User: The target is a polyubiquitin-like protein from Gnathostomata: MGKIFQVIIYGLRDEKIIIDLGSTEEEMNNTTVLELKTKIVLRLPGNSDSPEDLRLIFANKELKDSAKLSDYQIKDNSVILMILRLPGKN
The starting antibody Fv, numbered sequentially along each chain, is: VH: QVQLVQSGAEVKKPGASVKVSCKASGYTFTDYNINWVRQAPGQGLEWMGDIIFVADYIQYDKKFQGRVTMTRDTSISTAYMELSRLRSDDTAVYYCARKSIPNKSSEGLGVWGQGTTVTVSS VL: DIQMTQSPSFLSASVGDRVTITCRASQGVRSYLAWYQQKPEKAPKRLIYAASKLASGVPSRFSGSGSGTEFTLTISSLQPEDFATYYCQQYQYVEFTFGQGTKLEIK

The two are predicted to dock like this:
């Protein structure tokens, strides 16, 4: 009944994942990119992926782990691209 | 008819640049990602990068980072790949190819352009 | 990069033969693997995606199997039009890499 703040994760391998970020805008705004990556990994098939393997892109910018979602103007229902890369291959 | 039509063959000298175009028709251009793949004579296929429309994002293979620029003009359904500071080992056929986005029912590179031969000779 | 190694690199076979081509990934790619056929001076044609799903218009004599690090393409009864070079490609991790190819020639 109450509002759920969420983002939509789009993957290059036919993934579309909706991540719940809380019931207040403050909860969403204070979520770090690393926290978001952790939530995403829990939803991916296979248990071997870790947050370090994900790159997240929003509005043509790669998101840094220590930043908050609000630092990138990410809002409810924003679409975020995820890319899996091998660690150390950037 | 779903089609990717590429620009014609190019002959270039080392140090020059080449820009290959890829015009899409028969579908909604932004519903499918565009990939660029090259093939040197007698060699295998090499992925160069892609244009990901849903996130307005372009990514490159590290081997080409700094020399390749991929652009698009959605008003004419055309993608471009430009490779600079050409070397003789950049001689290859360059392909554009279409890949499904999520929630379309097909994966992999299902539609290919005819290829553009780029010859780099001293 | 994930290295994709095809085996064999070259195969000579007769019409009617059953042939198998393998593709090994240096790390697991789950089922995010495609197979392509390429004839001389032509663009590649997608045969298989998602390791085992047949692309539209591809004859049922083609099949794919495998997951993780090892994949196979099988042609159950080789036809004259099947003499070509075959490539695998992984698409789980950027950068999306191809195998070196398997050239299938008439014996």
């Amino acid at each position: 009944m109450g509002k759920i703040f969420q983002v939509i994760i789009y993957g290059l391998r036919d993934e579309k994942i909706i991540i719940d970020l809380g019931s207040t805008e403050e909860e969403m705004n204070n979520t770090t990119v690393l926290e978001l990556k952790t939530k995403i990994v829990l939803r991916l098939p296979g248990n071997s992926d870790s947050p370090e393997d994900l790159r997240l892109i929003f509005a043509n910018k790669e998101l840094k782990d220590s930043a908050k979602l609000s630092d990138y103007q990410i809002k409810d229902n924003s679409v975020i691209l995820m890319i899996l890369r091998l660690p150390g291959k950037n | 008819q779903v089609q990717l039509v590429q620009s014609g063959a190019e002959v270039k000298k080392p140090g020059a640049s080449v820009k290959v175009s890829c015009k899409a028709s028969g579908y909604t251009f932004t519903d499918y990602n565009i990939n660029w793949v090259r093939q040197a004579p007698g060699q295998g296929l090499e992925w160069m990068g892609d244009i990901i429309f849903v996130a307005d994002y372009i990514q490159y293979d590290k081997k080409f980072q700094g020399r390749v620029t991929m652009t698009r003009d959605t008003s004419i359904s055309t993608a471009y790949m430009e490779l600079s500071r050409l070397r003789s080992d950049d001689t290859a056929v360059y392909y554009c190819a279409r890949k499904s986005i999520p929630n379309k029912s097909s994966e992999g590179l299902g539609v290919w352009g005819q290829g553009t031969t780029v010859t780099v000779s001293s | 990069d994930i290295q994709m190694t095809q085996s064999p690199s070259f195969l000579s076979a007769s019409v009617g033969d059953r042939v198998t081509i393998t593709c090994r990934a240096s790390q697991g790619v789950r089922s995010y693997l495609a197979w392509y056929q390429q004839k001389p001076e032509k663009a590649p044609k997608r045969l298989i995606y998602a390791a085992s799903k047949l692309a539209s218009g591809v004859p049922s004599r083609f099949s794919g199997s495998g997951s993780g690090t090892e994949f196979t393409l099988t042609i159950s009864s080789l036809q004259p039009e099947d003499f070509a070079t075959y490539y695998c490609q992984q698409y789980q991790y950027v950068e999306f890499t191809f195998g070196q190819g398997t050239k299938l020639e008439i014996k």

Reply: Every structure and effect here comes from comparing computed predictions, not from measurement.

User: With H: and L: marking the antibody's chains and target residues unprefixed, what does L:E95P do?

Reply: L:Glu95 in CDR-L3 only grazes Arg85. The change is computed to be unfavorable. No reliable pose emerges, but proline may distort a loop whose neighboring residues grip the target.

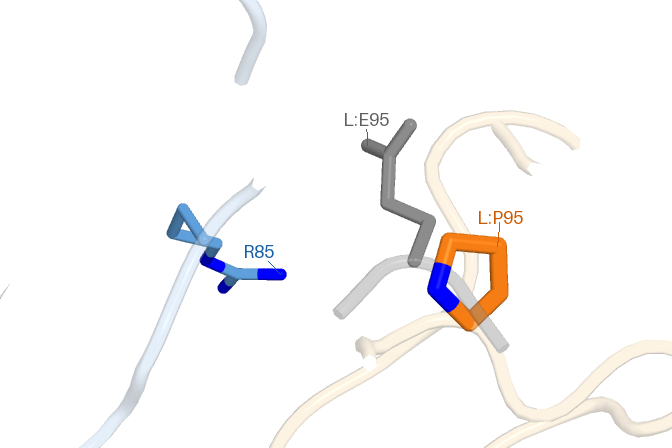
L:E95P beside Arg85, with the old side chain gray, the new one orange and target residues blue. These views use one predicted model apiece and draw its polar contacts as dashes; the discussion ignores those that don't recur across predictions.

User: And H:N103G?

Reply: H:Asn103 in CDR-H3 brushes Asp14 and Lys16. The variant is predicted to bind more tightly and becomes the reference. H:Gly103 forms a backbone-to-backbone hydrogen bond with Asp14, perhaps because glycine lets the loop bend closer. Elsewhere, H:Ala55 meets Ile57, H:Glu107 meets Asp14, and L:Asp1 gains a salt bridge to Lys89.

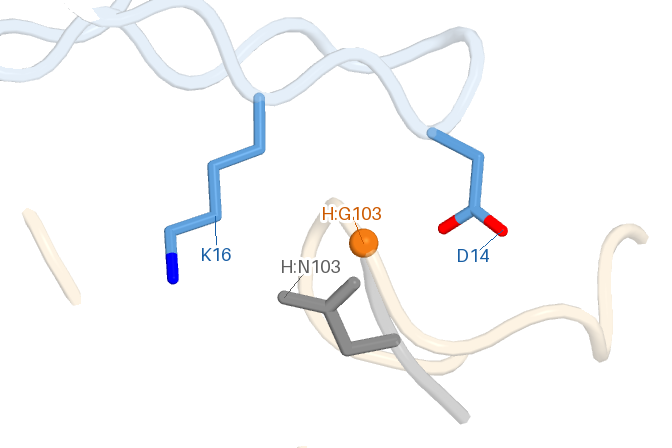
H:N103G with Asp14 and Lys16.

User: What about H:N33V?

Reply: H:Asn33 in CDR-H1 has only marginal contact with Leu12. The result is a large predicted loss. The variant cannot be placed confidently, and that faint contact does not explain so large an effect.

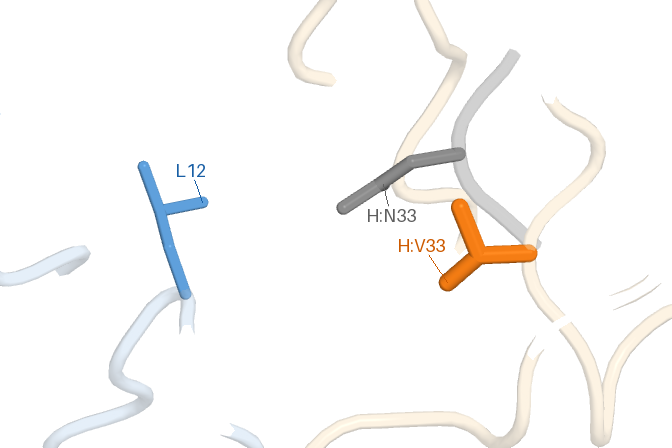
H:N33V next to Leu12.

User: How does L:F96L fare?

Reply: L:Phe96 in CDR-L3 rests against Leu12. This variant is predicted to bind more weakly. Leucine makes no steady contact, suggesting that the larger ring is needed to reach Leu12. Heavy-chain packing against Val79 and Ile57 also disappears, as does a salt bridge from L:Glu95 to Lys89.

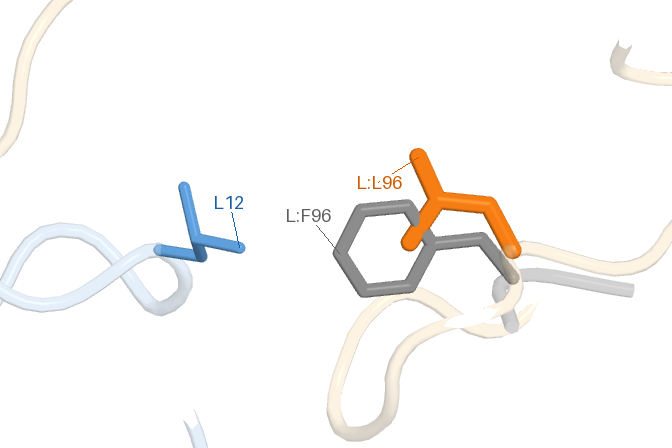
L:F96L next to Leu12.

User: What happens with H:G103Y?

Reply: H:Gly103 bonds to the backbone of Asp14. Tyrosine is computed to be unfavorable. Its pose is uncertain, but since glycine also outperforms asparagine, this turn probably benefits from having no side chain.

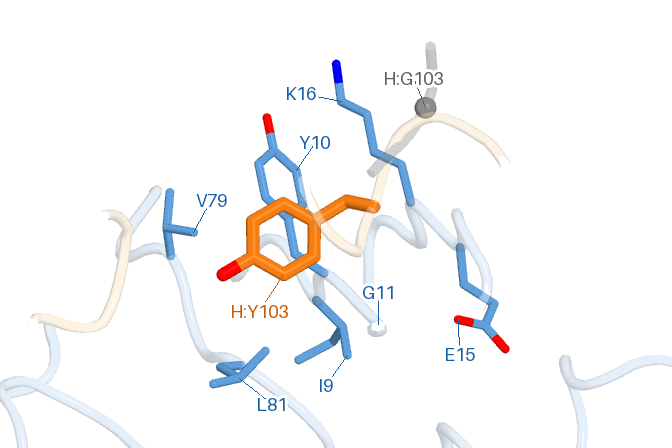
H:G103Y laid onto the reference pose, near Tyr10, Gly11, Glu15 and Lys16.

User: And L:Y32H?

Reply: L:Tyr32 in CDR-L1 lies against Arg13. The trial gives a predicted loss. Histidine still touches Arg13, though its smaller ring may support arginine less well. The backbone hydrogen bond between L:Val94 and Leu84 is also lost.

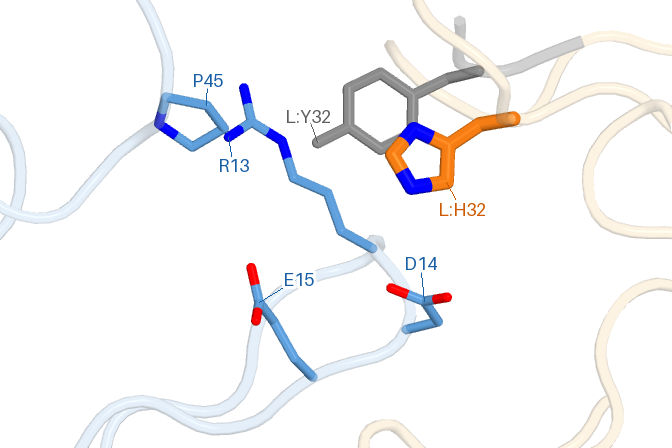
L:Y32H with Arg13, Asp14, Glu15 and Pro45.

User: What does L:Y93F do?

Reply: L:Tyr93 in CDR-L3 lies along Leu84, Arg85 and Leu86. Removing its hydroxyl is computed to be unfavorable. Phenylalanine keeps that packing and adds Pro87, but Lys89 loses its salt bridges to L:Asp1 and L:Glu95. That may outweigh the relief of Lys89 parting from the similarly charged H:Lys62.

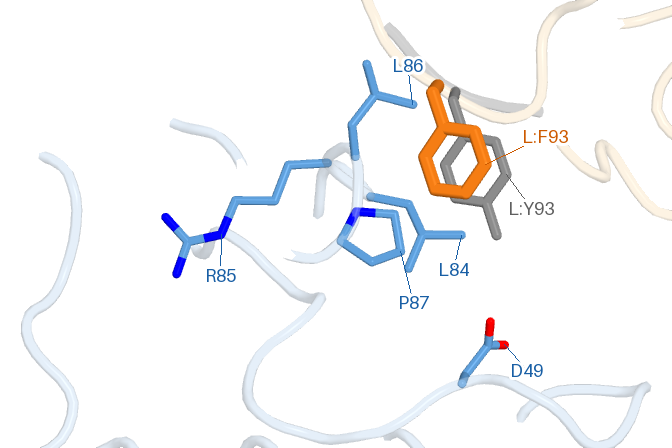
L:Y93F with Asp49 and Leu84 through Pro87.

User: How about L:Y32V?

Reply: The ring of L:Tyr32 contacts Arg13. With valine, the Fv is predicted to bind more weakly. There is no dependable pose, though a short, branched side chain plausibly cannot replace a broad aromatic face.

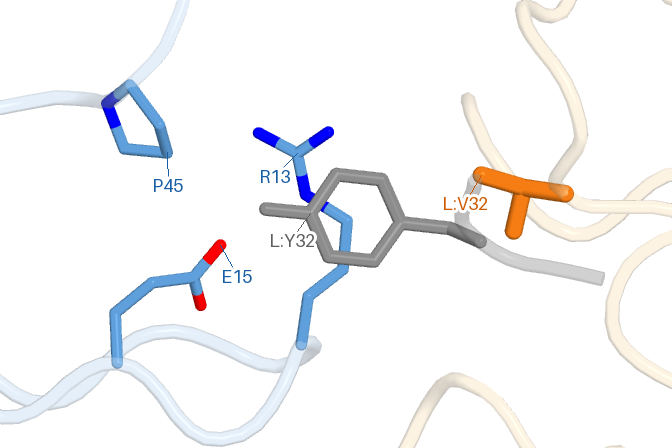
L:Y32V with Arg13, Glu15 and Pro45.

User: And H:I52M?

Reply: H:Ile52 in CDR-H2 nestles against Leu12 and Leu81. Methionine brings a predicted loss. Its contacts are unresolved; this hydrophobic patch may prefer isoleucine's compact shape to a longer, more flexible chain.

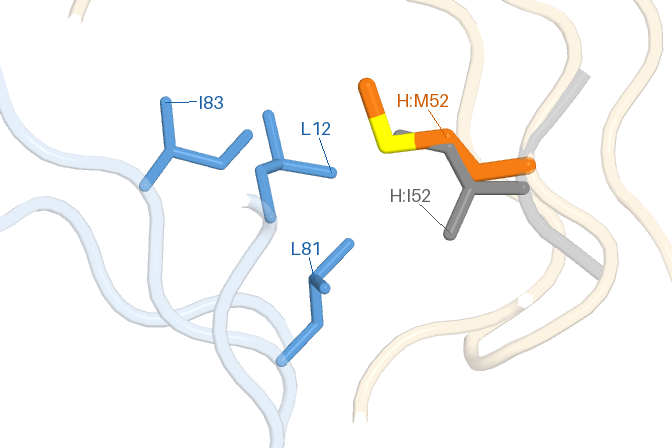
H:I52M among Leu12, Leu81 and Ile83.

User: What about L:Y32R?

Reply: This replaces the tyrosine beside Arg13, and the variant is predicted to bind far more weakly. No trustworthy arrangement emerges. Losing the ring while bringing positive charges together is a possible cause.

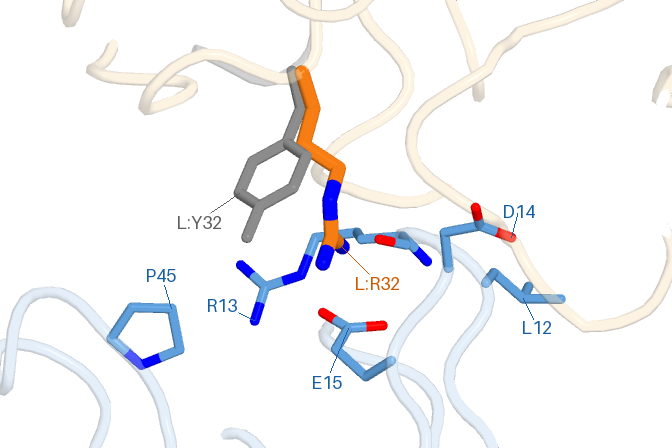
L:Y32R laid onto the reference pose, near Leu12 through Glu15 and Pro45.

User: How does H:A55Y fare?

Reply: H:Ala55 in CDR-H2 fits against Ile57 and Leu81, and its backbone bonds to that of Asn60. The change is computed to be strongly unfavorable. The new geometry is uncertain, but such a close approach probably leaves no room for tyrosine.

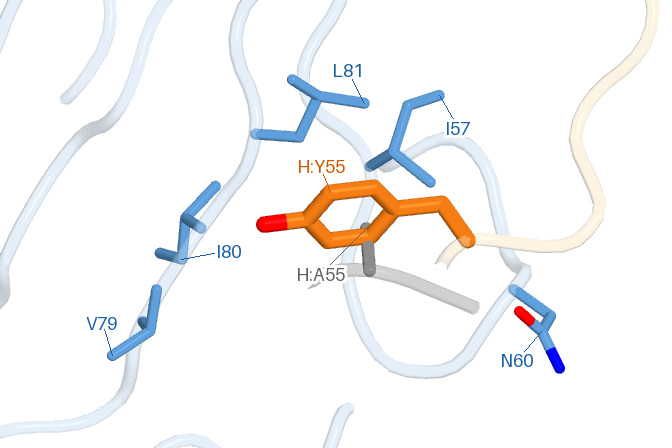
H:A55Y with Ile57, Asn60 and Val79 through Leu81.

User: And H:E107D?

Reply: H:Glu107 in CDR-H3 touches Asp14, although both are negative. Shortening it gives a predicted loss. Aspartate makes no steady contact, so it seems to surrender packing while keeping the charge. The hydrogen bond from H:Lys99 to Leu12's backbone and the bridge from L:Asp1 to Lys89 also go.

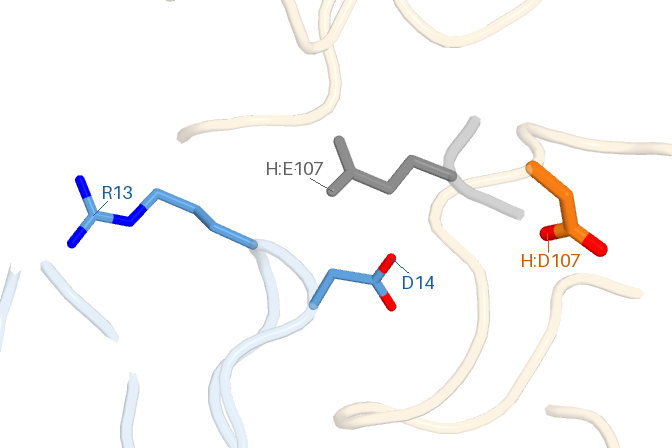
H:E107D beside Arg13 and Asp14.

User: What happens with H:V54I?

Reply: H:Val54 in CDR-H2 sits against Tyr10 and Val79. The variant is predicted to bind more weakly. Isoleucine keeps these partners, and the backbone of H:Ser106 gains a bond to Asp14, but H:Glu107 leaves Asp14 and L:Val94 loses its backbone bond to Leu84. The extra bulk may shift the overall fit.

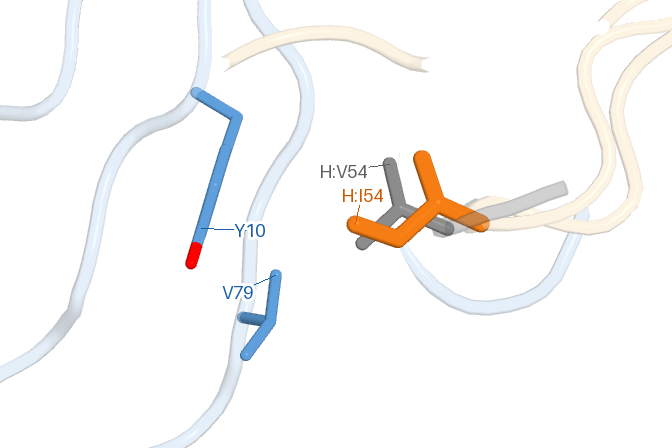
H:V54I with Tyr10 and Val79.

User: How about L:Y32E?

Reply: L:Tyr32 leans on Arg13 in the reference. Glutamate produces a large predicted loss, with no reliable pose. Since either charge fares badly and histidine and valine also fall short, Arg13 appears to favor a large, neutral aromatic partner here.

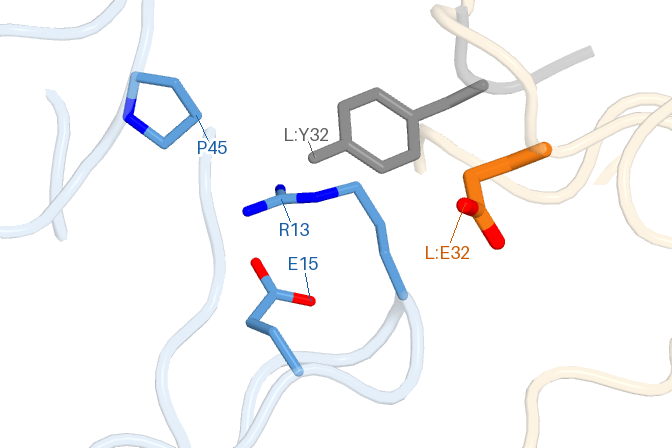
L:Y32E with Arg13, Glu15 and Pro45.

User: And H:D56N?

Reply: H:Asp56 in CDR-H2 scarcely reaches Asn60. Swapping its acid for an amide is computed to be unfavorable. The variant's placement is unclear, and the contacts offer no explanation.

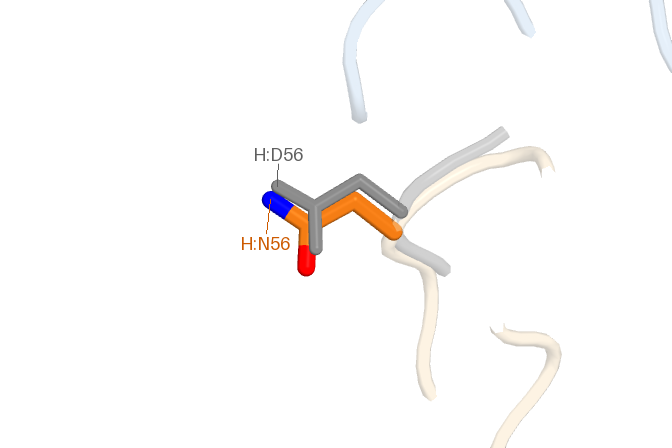
H:D56N, with no target residue close enough to draw.

User: What does H:E107S do?

Reply: H:Glu107 presses against the like-charged Asp14. Serine gives a predicted gain, and this variant, retaining H:N103G, becomes the reference. H:Ser107 both touches Asp14 and hydrogen-bonds to it, while H:Pro102 gains contact with Glu15. Unlike aspartate, serine probably removes the repulsion without giving up contact.

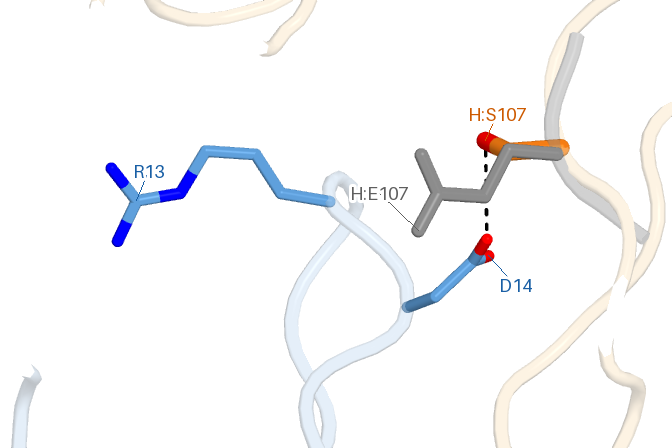
H:E107S beside Arg13 and Asp14.

User: And H:P102G?

Reply: H:Pro102 in CDR-H3 contacts Tyr10, Asp14, Glu15 and Lys16. The variant is predicted to bind far more tightly and becomes the reference. Glycine only skims those residues, but H:Ile101 now meets Tyr10, H:Gly103 recovers its backbone bond with Asp14, and H:Tyr57 bonds to Arg55. H:Ser107 loses its hydrogen bond to Asp14. Removing proline's rigid ring likely lets the surrounding loop settle into a better fit.

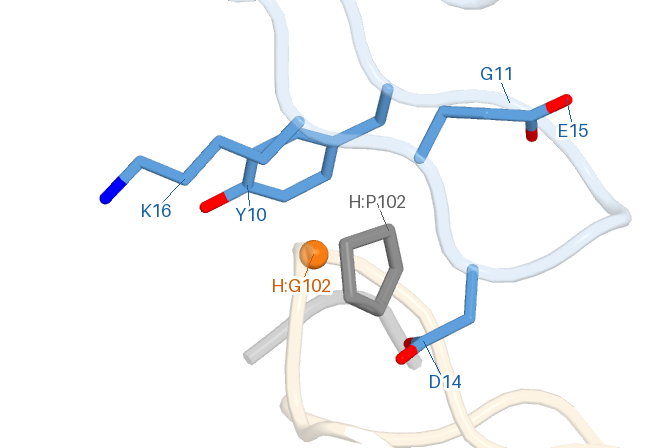
H:P102G with Tyr10, Gly11 and Asp14 through Lys16.

User: Which design is best overall?

Reply: The one carrying H:P102G/H:N103G/H:E107S, which has a confidently modelled interface and is predicted to bind far more tightly than the start: VH: QVQLVQSGAEVKKPGASVKVSCKASGYTFTDYNINWVRQAPGQGLEWMGDIIFVADYIQYDKKFQGRVTMTRDTSISTAYMELSRLRSDDTAVYYCARKSIGGKSSSGLGVWGQGTTVTVSS VL: DIQMTQSPSFLSASVGDRVTITCRASQGVRSYLAWYQQKPEKAPKRLIYAASKLASGVPSRFSGSGSGTEFTLTISSLQPEDFATYYCQQYQYVEFTFGQGTKLEIK

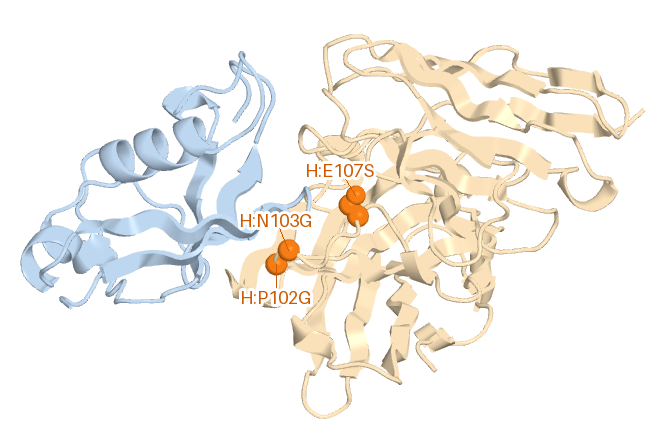
The whole final complex, with the target pale blue, the binder pale orange and side chains that differ from the start as orange spheres.

User: What does this target want from a binder?

Reply: The predictions favor a pliable CDR-H3 that offers its backbone to Asp14, as H:Ile101 and H:Gly103 through H:Ser106 do. That means glycine at H:102 and H:103, and small, neutral serine rather than an acid at H:107.

On the hydrophobic strand surface around Ile57, Val79 and Leu81, they favor closely fitted side chains: branched H:Ile52 and H:Val54 and tiny H:Ala55, alongside H:Tyr57. The target's loops suit aromatic rings, with L:Tyr32 on Arg13, L:Phe96 on Leu12 and L:Tyr93 along Leu84 through Pro87. The backbone bond from L:Val94 to Leu84 and salt bridges from L:Asp1 to Lys89 and L:Arg30 to Asp49 also appear, though no trial changes those residues.

The predictions argue against enlarging H:Val54 or H:Ala55, trimming those light-chain aromatics, charging L:32 or putting proline at L:95. They also favor keeping H:Asn33 and H:Asp56, however little these touch the target.